Side-chain requirements of a nanobody directed at ribosomal protein eS24

The target is the small ribosomal subunit protein eS24 of Halorubrum lacusprofundi: MDVDIISEEENPMLHRTDIRFETTHEEATPSRLSVRDSLAAKLDKASEEVVVHELDTKFGMRKTIGYAKVYDTAEDALDVEQEYMLERNKIGGEVEADAEEA

The starting binder is a nanobody, numbered sequentially along its chain: EVQLLESGGGEVQPGGSLRLSCAASGFTVRDYFMSWYRQAPGKQREWVSIILLRGRTEYAESVKGRFTISRDNAKNTLYLQMSSLRAEDTAVYYCARASEDIDDITSERYVDYWGQGTLVTVKP

All structures and all effects of substitutions described here are computational predictions, not measurements.

Engagement of the target by the R54N/R56L variant is predicted to wane relative to the starting design, the first parent. Both arginines lie in CDR2. R54 rests against target L78 and D79, while R56 forms salt bridges with target D76 and D79 and hydrogen bonds to H15 and the M13 backbone. The variant cannot be placed reliably, but removing two positive charges beside an acidic patch is a plausible cause.

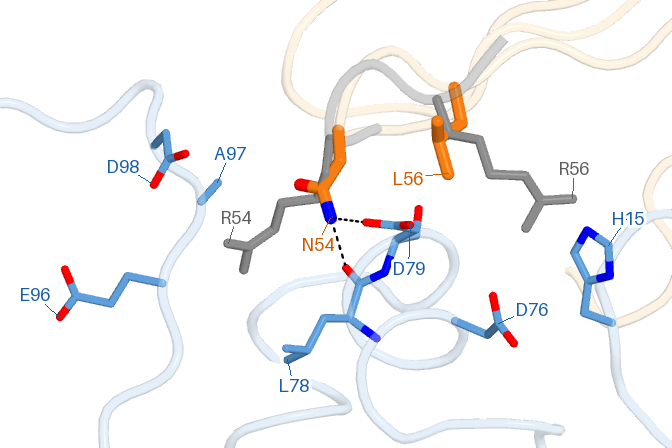
R54N/R56L with target residues including H15, D76, L78 and D79; old side chains are gray, new ones orange and target residues blue. These views use one predicted model apiece and draw its polar contacts as dashes; the text counts only contacts that most of the models share.

For F33N/R56L, the prediction is also looser binding. In the parent, F33 of CDR1 lies against target V80, a nonpolar contact for which asparagine is poorly suited. No dependable binding geometry emerges, and because R56 is lost too, the cost cannot be divided between the substitutions.

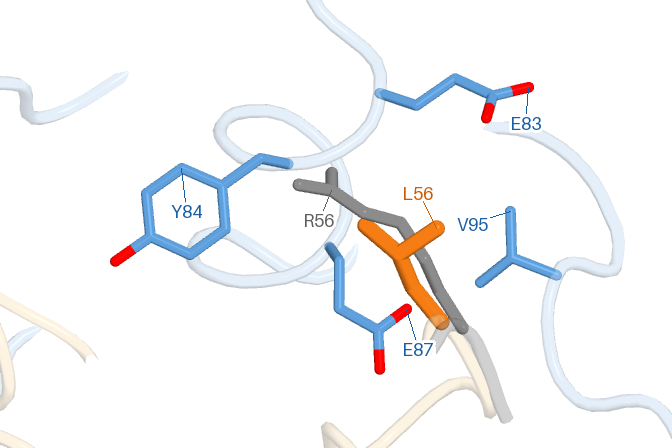
R56L, with the parent superimposed on the new pose, near target E83, Y84, E87 and V95.

In the I102P/I105W variant, predicted recognition of the target improves, making it the new parent. Within CDR3, I102 only grazes target L14 and R16, whereas P102 makes a backbone hydrogen bond to N11. W105 covers target M13 and L14, as isoleucine does. Binder D101 gains a salt bridge to target R16 and binder F33 reaches L14, although framework W47 leaves M13 and R56 leaves H15. Proline may stiffen the loop and tryptophan may bury more nonpolar surface, but neither can be credited alone.

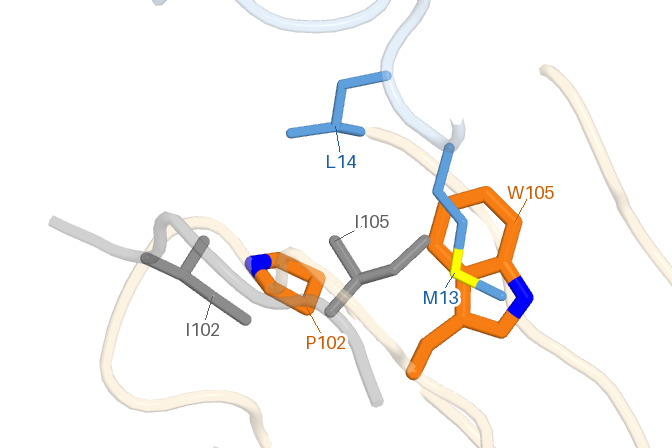
I102P/I105W beside target M13 and L14.

Carrying V29F/D31S, the nanobody is expected to bind more strongly, and both CDR1 substitutions are kept. Position 29 has no stable target contact before or after, and S31 merely brushes target Q82, with which D31 makes a backbone hydrogen bond. In CDR2, R54 gains a hydrogen bond to the target L78 backbone, and R56 recovers its bond to H15 while losing the D79 salt bridge. The benefit may therefore be indirect, through the positioning of neighbouring loops.

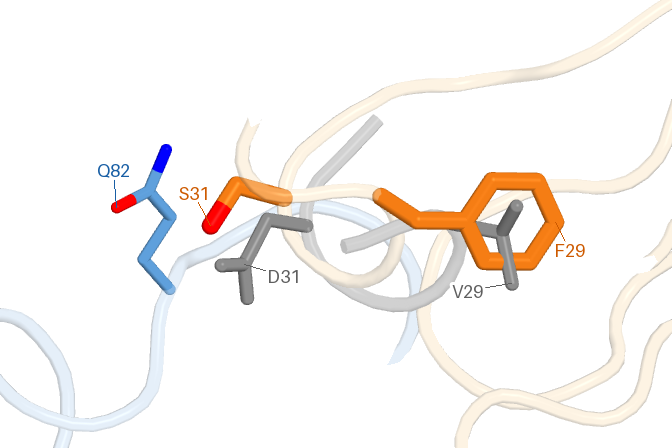
V29F/D31S beside target Q82.

The D103T substitution is predicted to leave the binder about as able to bind, and is not retained. Either side chain at this CDR3 position only skims target N11 and M13, so the negative charge appears dispensable in this parent.

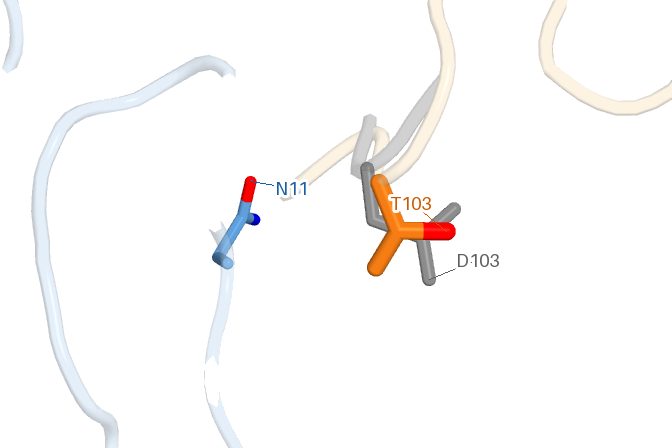
D103T near target N11.

D104M seems to hurt predicted binding, though with some doubt. Methionine lies against target M13 just as aspartate does. Nearby in CDR3, D101 loses its salt bridge to target R16, and binder R54 loses its bond to the L78 backbone. New contacts, including a salt bridge from binder R30 to target E83, apparently do not compensate.

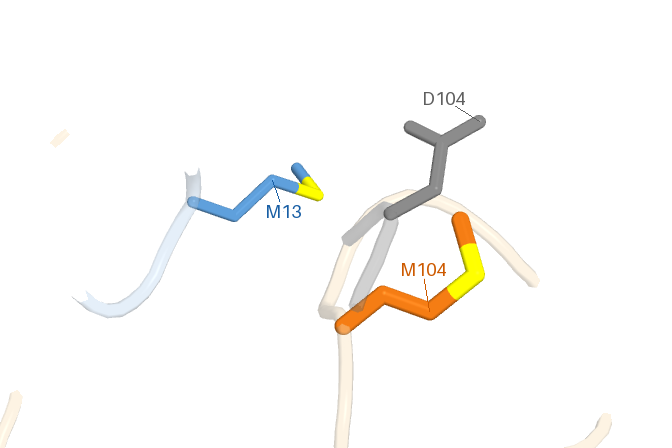
D104M beside target M13.

Modelled engagement of the target probably weakens with F33M. Phenylalanine touches both target L14 and V80, whereas methionine keeps only V80. The flat ring may span these two segments of the target better than a flexible chain can.

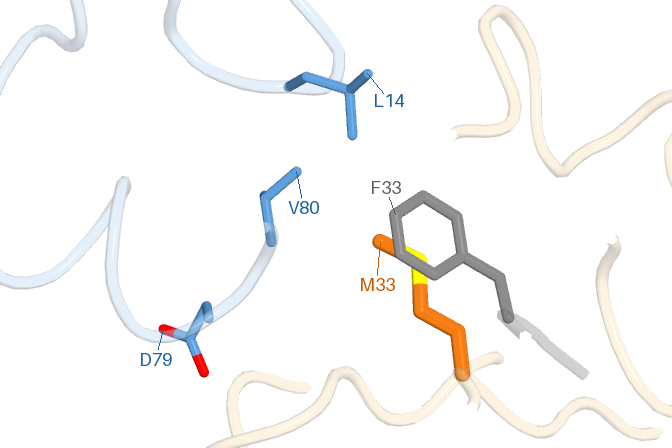
F33M with target L14, D79 and V80.

As for D101E/P102L, the variant is computed to bind much like the parent, which stays in place. D101 forms salt bridges with target R16 and K69, but the longer glutamate scarcely meets K69. L102 makes a backbone hydrogen bond to target N11, which P102 only grazes in this parent. A loss and a gain may cancel, and that bond evidently does not require proline.

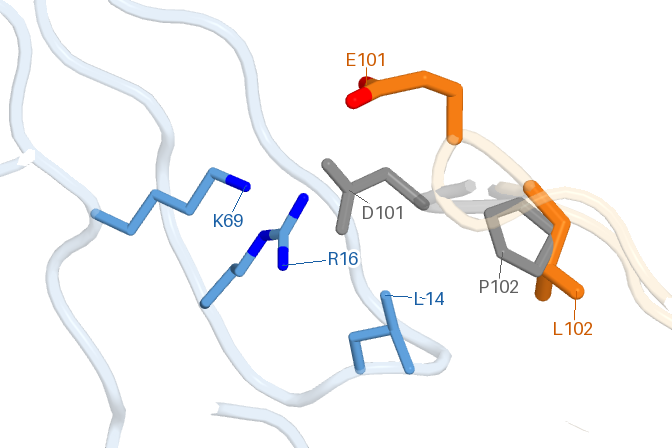
D101E/P102L with target L14, R16 and K69.

In the F33Y/W105I variant, predicted recognition roughly equals that of the parent, and neither substitution is kept. Y33 stays against target V80 and adds a hydrogen bond to its backbone, but gives up L14. I105 covers target M13 and L14 as tryptophan does, suggesting that either hydrophobic residue can serve. Losses elsewhere, including the backbone bond between binder L53 and target D79, may offset the new bond.

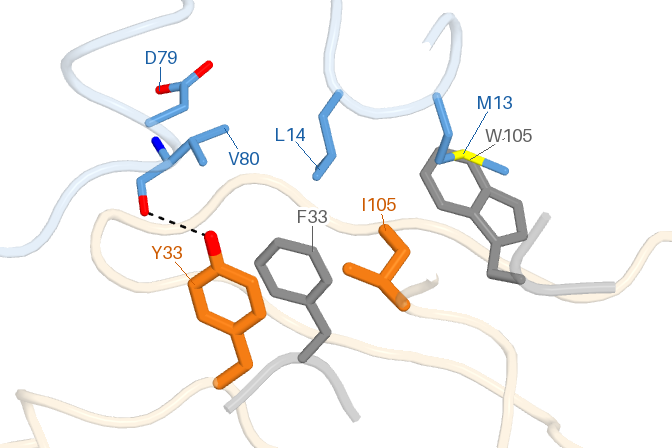
F33Y/W105I with target M13, L14, D79 and V80.

Carrying L53I/R56F, the nanobody is predicted to be a far weaker binder, with no trustworthy placement on the target. In the parent's CDR2, L53 bonds backbone to backbone with target D79 and leans on V80. Isoleucine branches closer to the main chain and may disturb this pairing, while phenylalanine cannot supply the hydrogen bonds from R56 to target M13 and H15. Either change could be responsible.

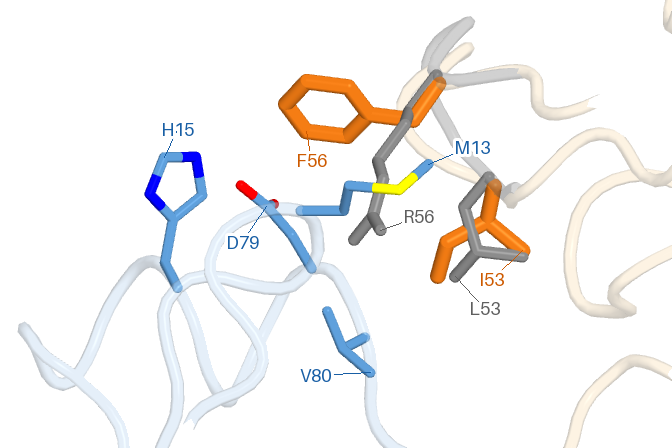
L53I/R56F, with the parent superimposed on the new pose, near target M13, H15, D79 and V80.

R56S alone is expected to leave the binder less able to bind. Serine forms a hydrogen bond to target D79 but loses the arginine's contacts with H15 and the M13 backbone. This variant isolates position 56 and suggests that polarity is not enough: arginine also has the length to touch two stretches of the target at once.

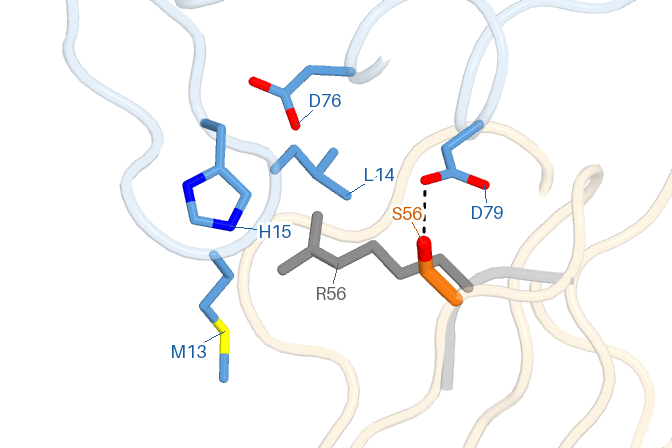
R56S with target M13, L14, H15, D76 and D79.

F33W hurts predicted binding. Tryptophan retains target L14 and V80 and even adds a hydrogen bond to the V80 backbone, so its own contacts do not explain the decline. However, binder R54, R56 and D101 lose polar contacts with target L78, H15 and R16, respectively. The larger ring may shift the surrounding interface.

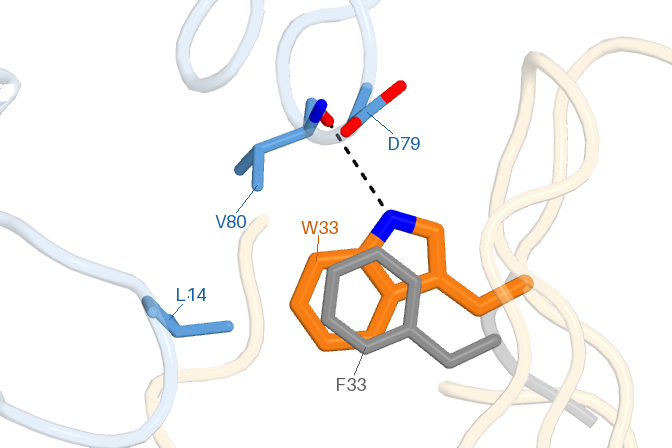
F33W with target L14, D79 and V80.

Predicted engagement by the L53T variant falls sharply, and no reliable bound arrangement is found. Leucine's bond to target D79 uses only backbone atoms, yet its side chain clearly matters, perhaps because contact with V80 holds that backbone in place. Threonine is smaller and more polar, and it shares the β-branching of the isoleucine tried earlier.

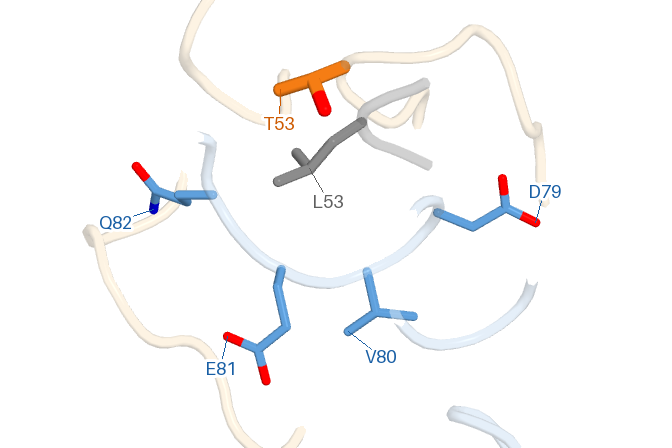
L53T with target D79, V80, E81 and Q82.

With R54Y/R56H, modelled binding is far looser, and the binder's position is again uncertain. The parent's R54 donates hydrogen bonds to the backbone of target L78 and E81, and R56 bonds to M13 and H15. The rings presumably lack the flexibility and sustained positive charge of arginine, although the share due to position 54 is unknown.

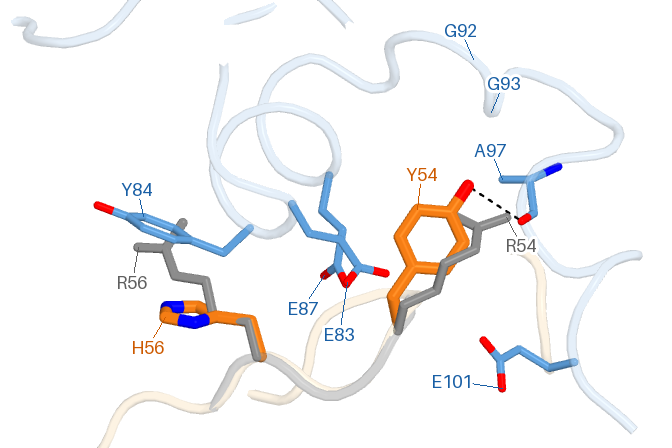
R54Y/R56H, with the parent superimposed on the new pose, near target residues including E83, Y84 and E87.

In the F29V variant, a reversion, predicted recognition is probably poorer than in the parent. Neither residue makes a lasting target contact, yet binder R54 loses its hydrogen bond to target L78, and R56 those to M13 and H15. This is consistent with F29 supporting CDR2 indirectly, and the phenylalanine stays.

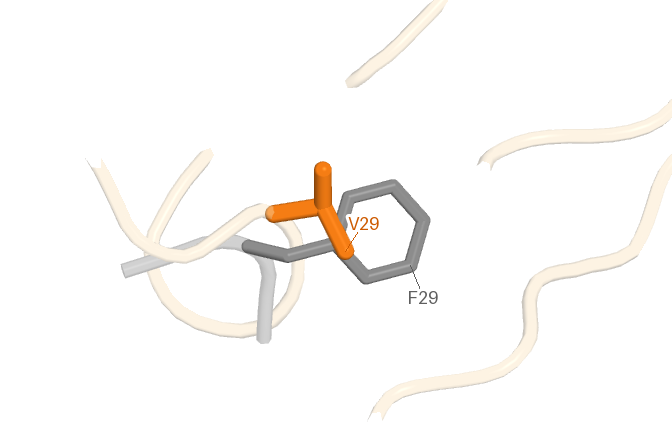
F29V, with no target residue close enough to be drawn.

Carrying A98N, the nanobody is predicted to bind more strongly than the parent, and the substitution is kept. Neither residue at this CDR3 position holds a steady contact with the target, and the only change elsewhere is that binder D104 leaves target M13. The contacts do not explain the gain, though an effect on loop shape is possible.

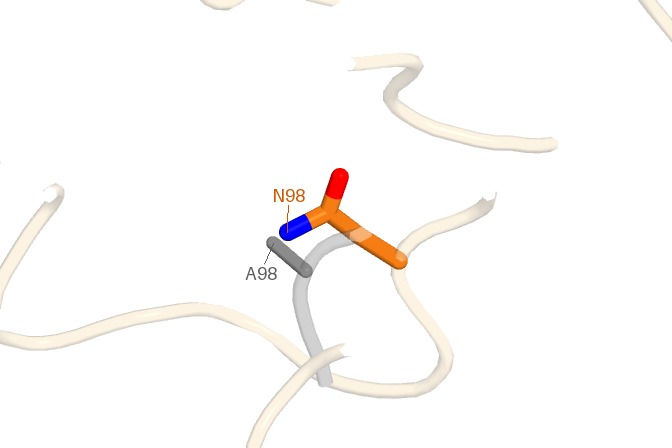
A98N, with no target residue close enough to be drawn.

The best design is thus V29F/D31S/A98N/I102P/I105W. It is predicted to bind far better than the starting nanobody, and its interface is modelled with moderate confidence. Its sequence is: EVQLLESGGGEVQPGGSLRLSCAASGFTFRSYFMSWYRQAPGKQREWVSIILLRGRTEYAESVKGRFTISRDNAKNTLYLQMSSLRAEDTAVYYCARNSEDPDDWTSERYVDYWGQGTLVTVKP

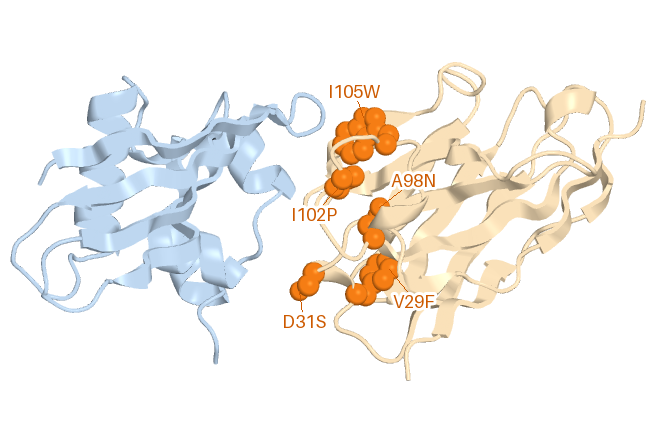
The final complex, with the target in pale blue, the binder in pale orange and the substituted side chains as orange spheres.

The predictions favor a binder that joins two stretches of the target, N11 to R16 and L78 to Q82. In CDR2, this calls for leucine at 53, pairing with the target D79 backbone and lying against V80, and arginine at 56, reaching from D79 to M13 and H15. Arginine at 54 bonds to the target backbone, although it is never varied alone. In CDR1, position 33 suits a single aromatic ring, with phenylalanine covering target L14 and V80.

In CDR3, the favored design places a hydrophobic side chain at 105 over target M13 and L14, the backbone of 102 against N11, and aspartate at 101 beside R16 and K69, though paired substitutions suggest some latitude here. Away from the target, the predictions favor N98 and probably F29. They argue against replacing R56, placing threonine at 53 or enlarging 33 to tryptophan, and less firmly against methionine at 33 or 104.